Client: How does a nanobody grip a site where aromatic and aliphatic side chains lie among acids and amides, spread over helices and loops? The target is a DUF72 domain-containing protein from Pelomicrobium.

Target sequence: MAAAPTYRIHVGAVDWEHPQWVGSFYPEDLPAEWRLAYYNQWFDCVLVPAHRWMAAAAEELARWRADTLDRFRFVLETGPQPVPEEARARAASLGPKLGMWYPTKGGGGPRLEWLLPGEDMKQLAARLRALAGQGHETYLIGQSPDAEYLNRVVTLLELLRL

Starting nanobody: DVQLQESGGGLVQAGGSLRLSCAASGSLLSGFDVGWWRQAPGKEREFVARINSDGSTTLADSVKGRFTISIDSAENTLALQMNRLKPEDTAVYYCFALGRGLYWGQGTQVTVSS

Backbone model:
């Protein structure tokens, strides 16, 4: 049975560093510097706050690239200020794992969508099917650091074969 | 549900070599980031080497150029080749598998005499 083309939906959180995840989502014996390597085993992307990635040296960004699977993508938040040229140059260290800048200036590239408060799994399933058919990749980001809910979203995508 | 067992530890003189092995049962290592940590007496555990899921390797600065990490998919084993050993490499070495859980072996003692 041939299906219409579908486009990838990446699921992730804002940042991978959350105190409430230590001892719950992150095992207590997980070294803090390995949280990203653990995180990317569960989720396909992350929205990195501007202050976090702009402060990172090129070597640190290269480590983020090495700690994640080939399919993993970083979404880099831009602030209200223009991105300094040196910071933009360092971001190139992420290579093909730089998924998009957020907010985007438009165009035909990938889009960021937020998980909606109060959206049940039936509503979410319908929305996921619609997003997969829209002709561009989607970065679906949870506003709150609820790893269990994010994992349910990932599971739903798997059930829908998206 | 991954069970890991290290072997190959022992006493070696400074400048020597040693090869550690880690056998896995219960699941294939190819689905995990796998690697080695060590803990010297009175110190916190420290990272040594990892094979990432994409096949790339990451080594701690203190062992780069001296240690090599590899996986034998046919035997489902992880290896750490340690060359030009120093007394500072003395530690219990633990293999680990990182996926949607973190699994550790029991550890194997490496002692490097001066």
């Amino acid at each position: 049975m041939a299906a219409a083309p579908t486009y990838r939906i990446h699921v992730g959180a804002v940042d991978w560093e959350h105190p409430q995840w230590v001892g719950s989502f992150y095992p207590e014996d997980l070294p803090a510097e390995w949280r990203l390597a653990y995180y990317n085993q569960w989720f396909d992307c992350v929205l990195v706050p501007a202050h976090r990635w702009m402060a990172a040296a090129a070597e640190e960004l290269a480590r983020w690239r090495a700690d994640t699977l080939d399919r993993f993508r970083f979404v880099l938040e831009t602030g209200p200020q223009p991105v300094p040229e040196e910071a933009r140059a360092r971001a190139a260290s992420l290579g093909p794992k730089l998924g998009m800048w957020y907010p985007t200036k438009g165009g035909g590239g990938p889009r960021l969508e937020w998980l909606l408060p109060g959206e049940d799994m039936k509503q979410l399933a319908a929305r996921l099917r619609a997003l997969a058919g829209q002709g561009h990749e989607t970065y679906l980001i949870g506003q709150s650091p609820d790893a269990e809910y994010l994992n349910r979203v990932v599971t739903l995508l798997e059930l829908l074969r998206l | 549900d991954v069970q890991l067992q290290e072997s190959g530890g022992g006493l070696v003189q400074a400048g020597g070599s040693l090869r550690l092995s880690c056998a896995a049962s219960g699941s294939l290592l190819s689905g995990f980031d796998v690697g080695w940590w060590r803990q010297a007496p009175g110190k916190e555990r420290e990272f040594v080497a990892r094979i990432n899921s994409d096949g790339s390797t990451t080594l701690a600065d203190s062992v780069k150029g001296r240690f090599t990490i590899s996986i034998d998919s046919a035997e489902n084993t992880l290896a750490l080749q340690m060359n030009r050993l120093k007394p500072e490499d003395t530690a219990v070495y633990y293999c680990f598998a990182l996926g949607r859980g973190l699994y550790w072996g029991q550890g194997t003692q490496v002692t490097v005499s001066s």

Consultant: It has to cover greasy surface without stranding polar groups. Every structure and outcome here reflects a computed view of the interface, not a measurement. Numbering is sequential along each chain, with no antibody scheme, and residues are the nanobody's unless marked as the target's. Each design builds on the best so far, the incumbent.

Client: What about tyrosine in place of Ser53 and threonine in place of Arg100?

Consultant: Predicted affinity is far lower. Ser53 in CDR2 rests against target Leu69, while Arg100 in CDR3 lies along target Gln41 and Trp42, hydrogen-bonding to that glutamine's backbone. Threonine may lack the reach, but the variant has no reliable placement to inspect.

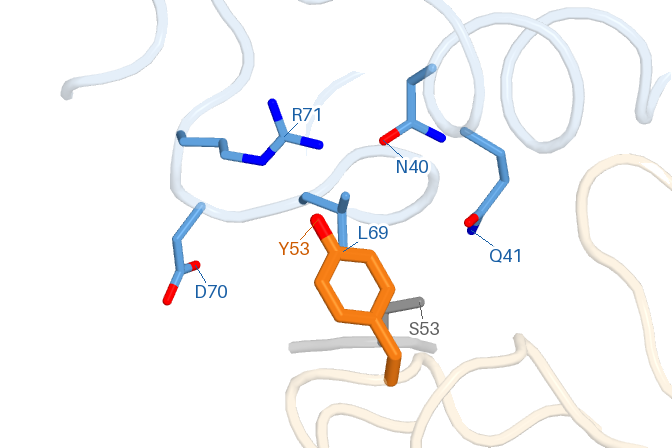
Tyrosine in place of Ser53, old side chain gray and new orange, with target Gln41, Leu69 and Asp70 in blue. Each close-up shows one of several predicted models, with close polar atoms joined by dashes; the description keeps to bonds found in a majority of the models.

Client: Leucine in place of Gly101, with isoleucine in place of Leu102?

Consultant: This is predicted to bind far worse. Gly101 grazes target Tyr38, and Leu102 fits against the target's Asp29 and Leu30 loop. Added bulk or altered branching could spoil that fit, though the new arrangement is uncertain.

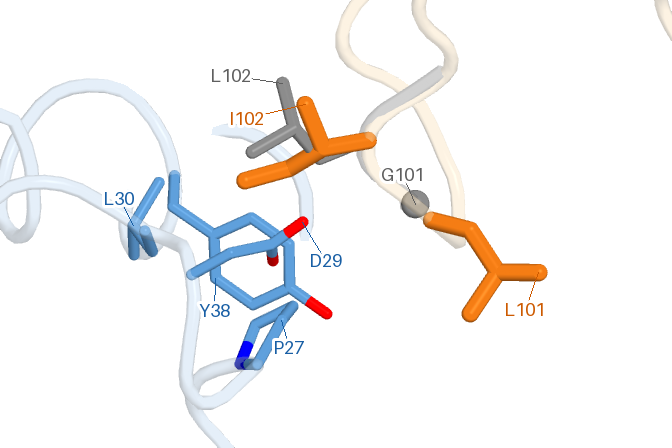
The Leu101 and Ile102 substitutions, with target Asp29, Leu30 and Tyr38.

Client: Isoleucine in place of Arg50 and phenylalanine in place of Ser56?

Consultant: They are predicted to destabilize the complex greatly. Isoleucine cannot keep Arg50's salt bridge to target Asp67, and phenylalanine adds bulk where Ser56 skims target Ala66. Without a dependable pose, the cause stays open.

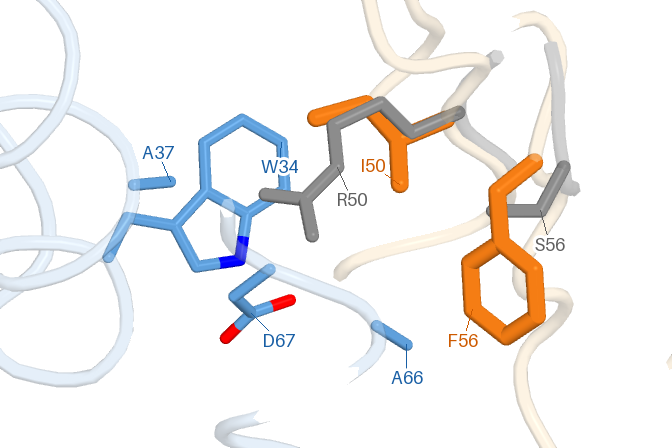
The Ile50 and Phe56 substitutions, with target Ala66 and Asp67.

Client: Glycine in place of Leu98, plus asparagine in place of Leu102?

Consultant: Predicted affinity is much lower, and no convincing pose emerges. Leu98 covers target Trp34, Ala37 and Tyr38, and Leu102 the neighbouring loop. Removing both probably strips CDR3 of useful hydrophobic surface.

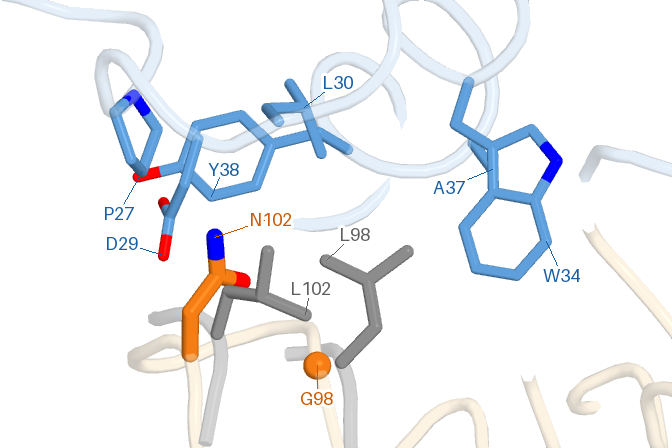
The Gly98 and Asn102 substitutions, with target Leu30, Trp34 and Tyr38.

Client: Tyrosine in place of Asp33 and threonine in place of Ser53?

Consultant: These are predicted to boost binding greatly, and both carry forward. Asp33 in CDR1 hardly reaches the target; Tyr33 lies against target Trp34, Ala37 and Asp67 and hydrogen-bonds to that aspartate. A ring with a polar tip plausibly suits this mixed patch. Thr53 adds hydrogen bonds to the target backbone at Ala66 and Asp67, so either substitution could be responsible. The gain comes despite losing Arg50's salt bridge.

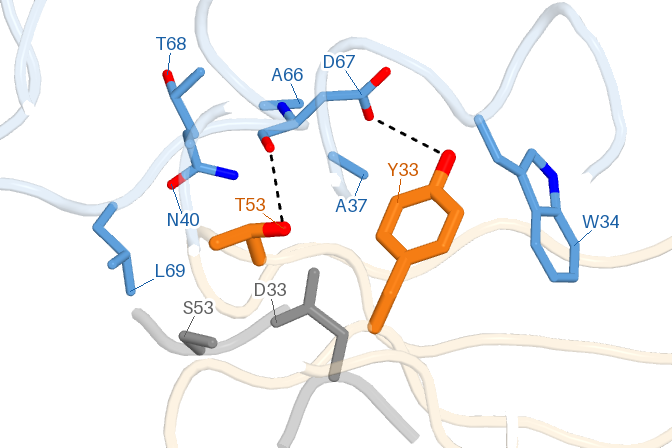
The Tyr33 and Thr53 substitutions, with target Trp34, Ala37, Ala66 and Asp67.

Client: Tyrosine in place of both Asn52 and Phe96?

Consultant: That design is predicted to bind much worse. Asn52 meets target Ala66, and Phe96 meets target Trp34. The larger replacements may crowd these spots, but their positions are unresolved.

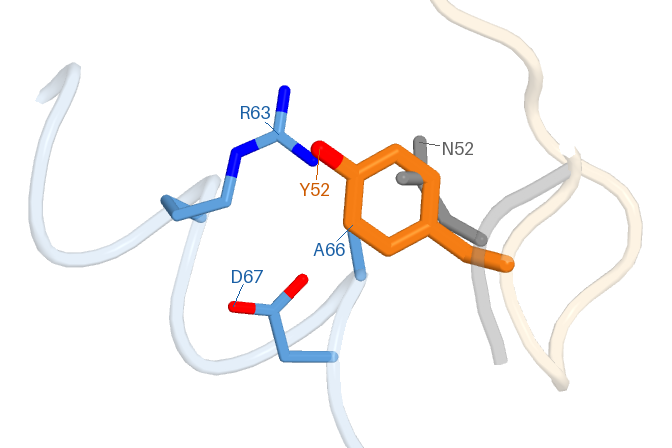
Tyrosine in place of Asn52, with target Arg63, Ala66 and Asp67.

Client: Isoleucine in place of Gly31, with tryptophan in place of Arg100?

Consultant: The pair is predicted to diminish binding sharply, leaving no trustworthy pose. Gly31's backbone and Arg100 both hydrogen-bond to target Gln41, so two links to one residue may be disturbed.

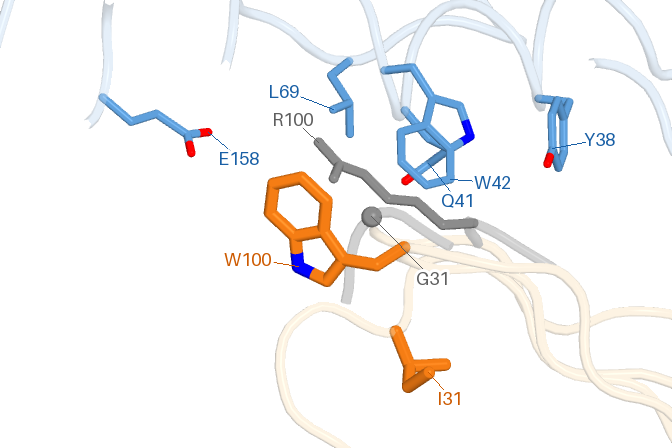
The Ile31 and Trp100 substitutions, with target Gln41 and Trp42.

Client: Serine in place of Leu29 and tyrosine in place of Gly31?

Consultant: Predicted affinity is higher, making this the incumbent. Neither new residue holds a steady target contact, and Gly31's hydrogen bond goes. The benefit seems indirect: the nanobody shifts, bringing Phe32 against target Ala37, Gln41 and Asp67, while Asn52 and Thr53 release target Ala66.

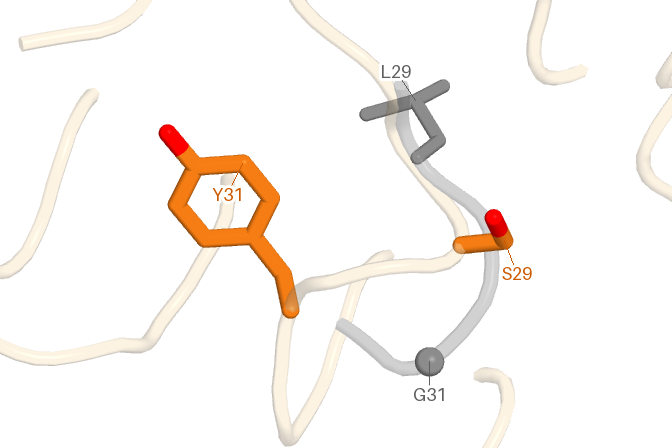
The Ser29 and Tyr31 substitutions, with no target residue near enough to draw.

Client: Isoleucine in place of Arg50, now with glutamine in place of Arg100?

Consultant: This is predicted to destabilize the complex severely, and it cannot be placed with confidence. Arg50 now only brushes target Trp34, so suspicion falls more on losing Arg100's hold on target Gln41 and Trp42.

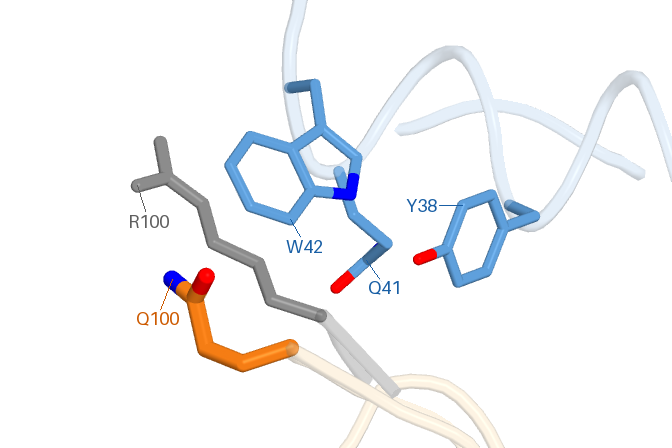
Glutamine in place of Arg100, with target Tyr38, Gln41 and Trp42.

Client: Glutamate in place of Tyr33 and serine in place of Thr53?

Consultant: Predicted affinity is far lower, with no settled pose. Thr53 by now scarcely meets target Leu69. Glutamate is the likelier cause, removing a ring from target Trp34 and putting negative charge near target Asp67.

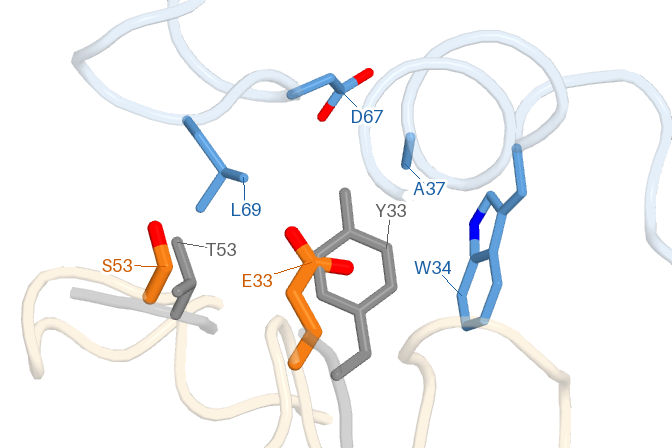
The Glu33 and Ser53 substitutions, with target Trp34, Asp67 and Leu69.

Client: Phenylalanine in place of Tyr33, plus tyrosine in place of Leu102?

Consultant: It is predicted to bind worse. Phe33 still covers target Trp34 and Ala37 but has no hydroxyl for target Asp67. Tyr102 keeps leucine's contacts and adds target Pro27, Pro31 and Trp34. The cost could lie in the missing hydrogen bond or the bulkier residue at 102.

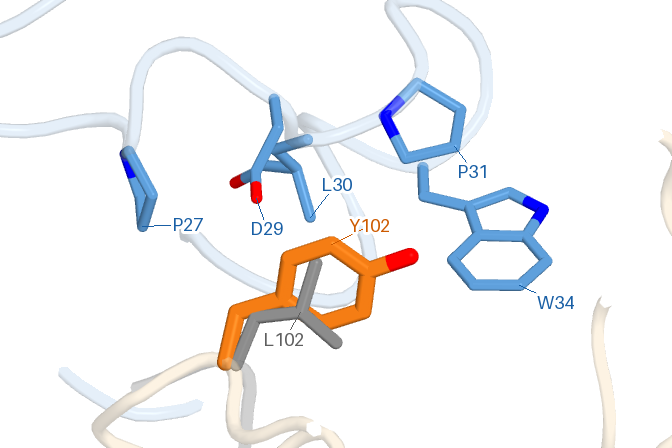
Tyrosine in place of Leu102, with target Pro27, Pro31 and Trp34.

Client: Threonine in place of Phe32 and valine in place of Tyr33?

Consultant: They are predicted to diminish binding greatly. Thr32 hydrogen-bonds to target Asn40 and Gln41, but Val33 retains only a faint touch on target Ala37, and Trp104 loses its hydrogen bond to target Asp29. New polar links apparently cannot replace the rings.

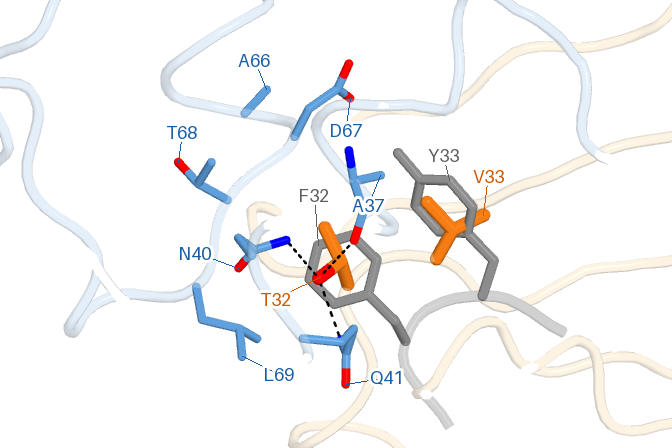
The Thr32 and Val33 substitutions, with target Ala37, Asn40 and Gln41.

Client: Phenylalanine in place of Leu98, with isoleucine in place of Leu102?

Consultant: Predicted affinity is much lower. Phe98 presses on target Leu30, Trp34, Ala37 and Tyr38, which Leu98 now only skims. However, Ile102 leaves target Asp29 and Leu30 for target Trp34, which may outweigh that closer fit.

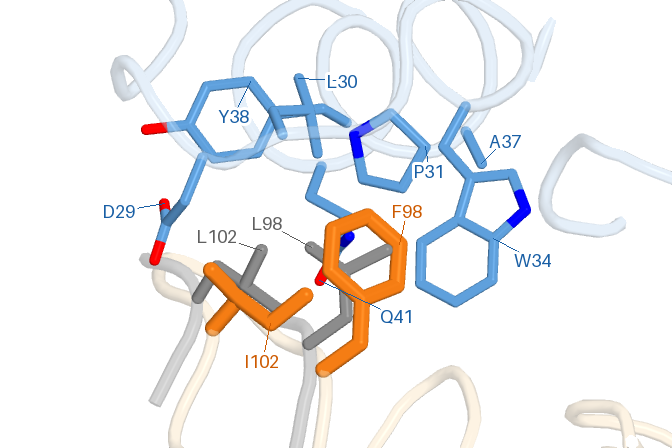
The Phe98 and Ile102 substitutions, with target Asp29, Leu30 and Trp34.

Client: Alanine in place of both Tyr33 and Phe96?

Consultant: That is predicted to destabilize the complex greatly. Both alanines still touch target Trp34, but methyl groups presumably bury much less of it than rings do. Tyr33's hydrogen bond also disappears.

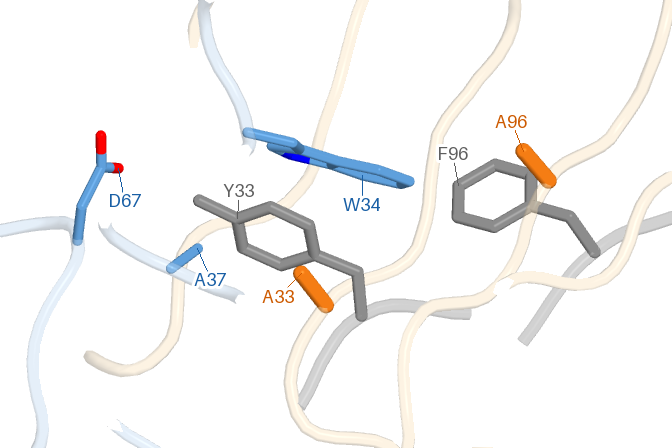
The Ala33 and Ala96 substitutions, with target Trp34, Ala37 and Asp67.

Client: Asparagine in place of Phe32 and leucine in place of Gly99?

Consultant: The design is predicted to bind far worse. Asn32 hydrogen-bonds to target Gln41 and the backbone of target Ala37, but gives up phenylalanine's reach across target Asp67, Thr68 and Leu69. Leu99, like glycine, hardly engages. Broad coverage at 32 seems worth more than those bonds.

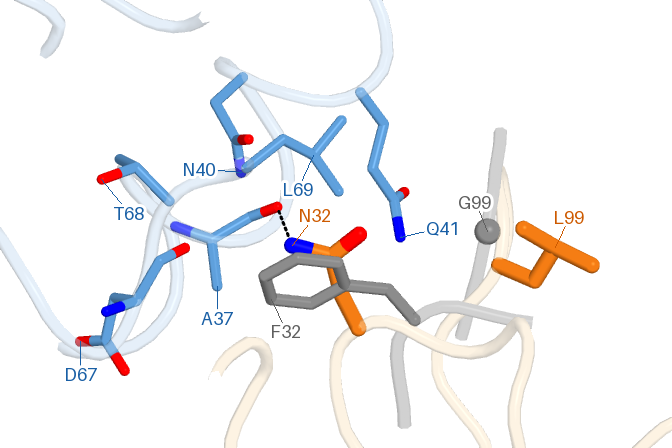
The Asn32 and Leu99 substitutions, with target Ala37, Gln41 and Leu69.

Client: Tryptophan in place of Phe96, plus isoleucine in place of Arg100?

Consultant: Predicted affinity is far lower, and the pose is unreliable. Tryptophan may be too large where Phe96 meets target Trp34, and isoleucine's side chain cannot donate a hydrogen bond to target Gln41.

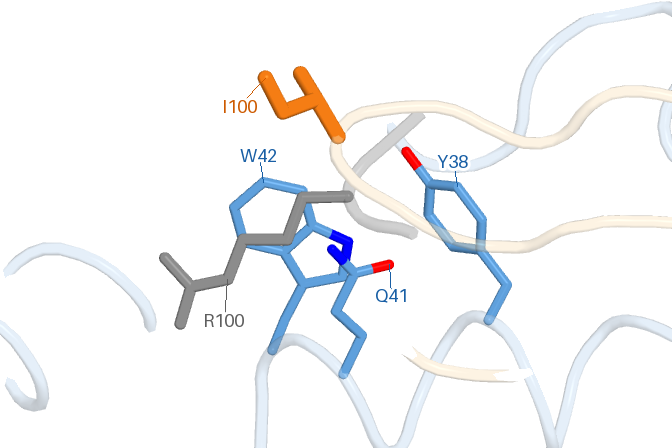
Isoleucine in place of Arg100, with target Tyr38, Gln41 and Trp42.

Client: Tryptophan in place of Tyr33 and tyrosine in place of Gly99?

Consultant: Together they are predicted to stabilize the complex, and both are kept. Trp33 spans target Trp34, Ala37 and Asp67, its larger ring perhaps offsetting the loss of tyrosine's hydrogen bond. Tyr99 merely grazes target Gln41, but Arg100's backbone gains a hydrogen bond there, and Phe32 trades target Asp67 and Thr68 for target Asn40. Neither substitution can take sole credit.

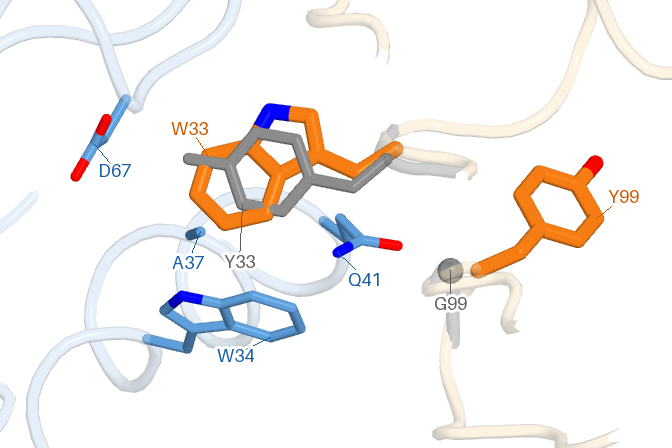
The Trp33 and Tyr99 substitutions, with target Trp34, Ala37, Gln41 and Asp67.

Client: Glycine in place of Thr53, with tyrosine in place of Leu102?

Consultant: These are predicted to diminish binding greatly. Gly53 loses a light touch on target Leu69 and may loosen CDR2. Tyr102 adds target Pro31 and Trp34, but the contacts just gained by Phe32 and Arg100 vanish, suggesting a disturbed fit.

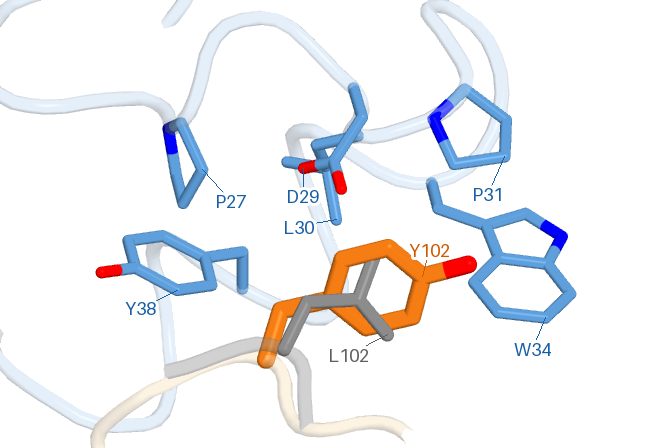
Tyrosine in place of Leu102, with target Asp29, Leu30, Pro31 and Trp34.

Client: Which design comes out best?

Consultant: The one carrying Ser29, Tyr31, Trp33, Thr53 and Tyr99. It is predicted to bind far better than the start, with a confidently modelled interface.

Its sequence: DVQLQESGGGLVQAGGSLRLSCAASGSLSSYFWVGWWRQAPGKEREFVARINTDGSTTLADSVKGRFTISIDSAENTLALQMNRLKPEDTAVYYCFALYRGLYWGQGTQVTVSS

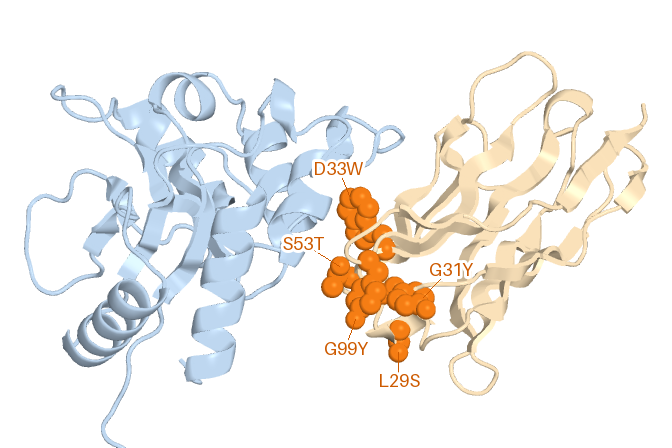
The final complex, target pale blue and nanobody pale orange, with side chains that differ from the start as orange spheres.

Client: So what does this target want?

Consultant: The predictions favor aromatic cover for its helical surface: tryptophan or tyrosine at 33 over target Trp34 and Ala37, and phenylalanine at 32 against target Ala37, Asn40, Gln41 and Leu69. Phe96 and framework residues Trp37 and Phe47 also gather around target Trp34. Arginine at 100 suits target Gln41 and Trp42, leucine at 102 suits target Asp29 and Leu30, and Trp104 hydrogen-bonds to that aspartate.

They disfavor small or acidic residues at 33, small polar ones at 32, and the replacements tried for Phe96, Arg100 and Leu102, even those that add contacts. Because substitutions come in pairs and these framework residues never vary, each preference remains an inference.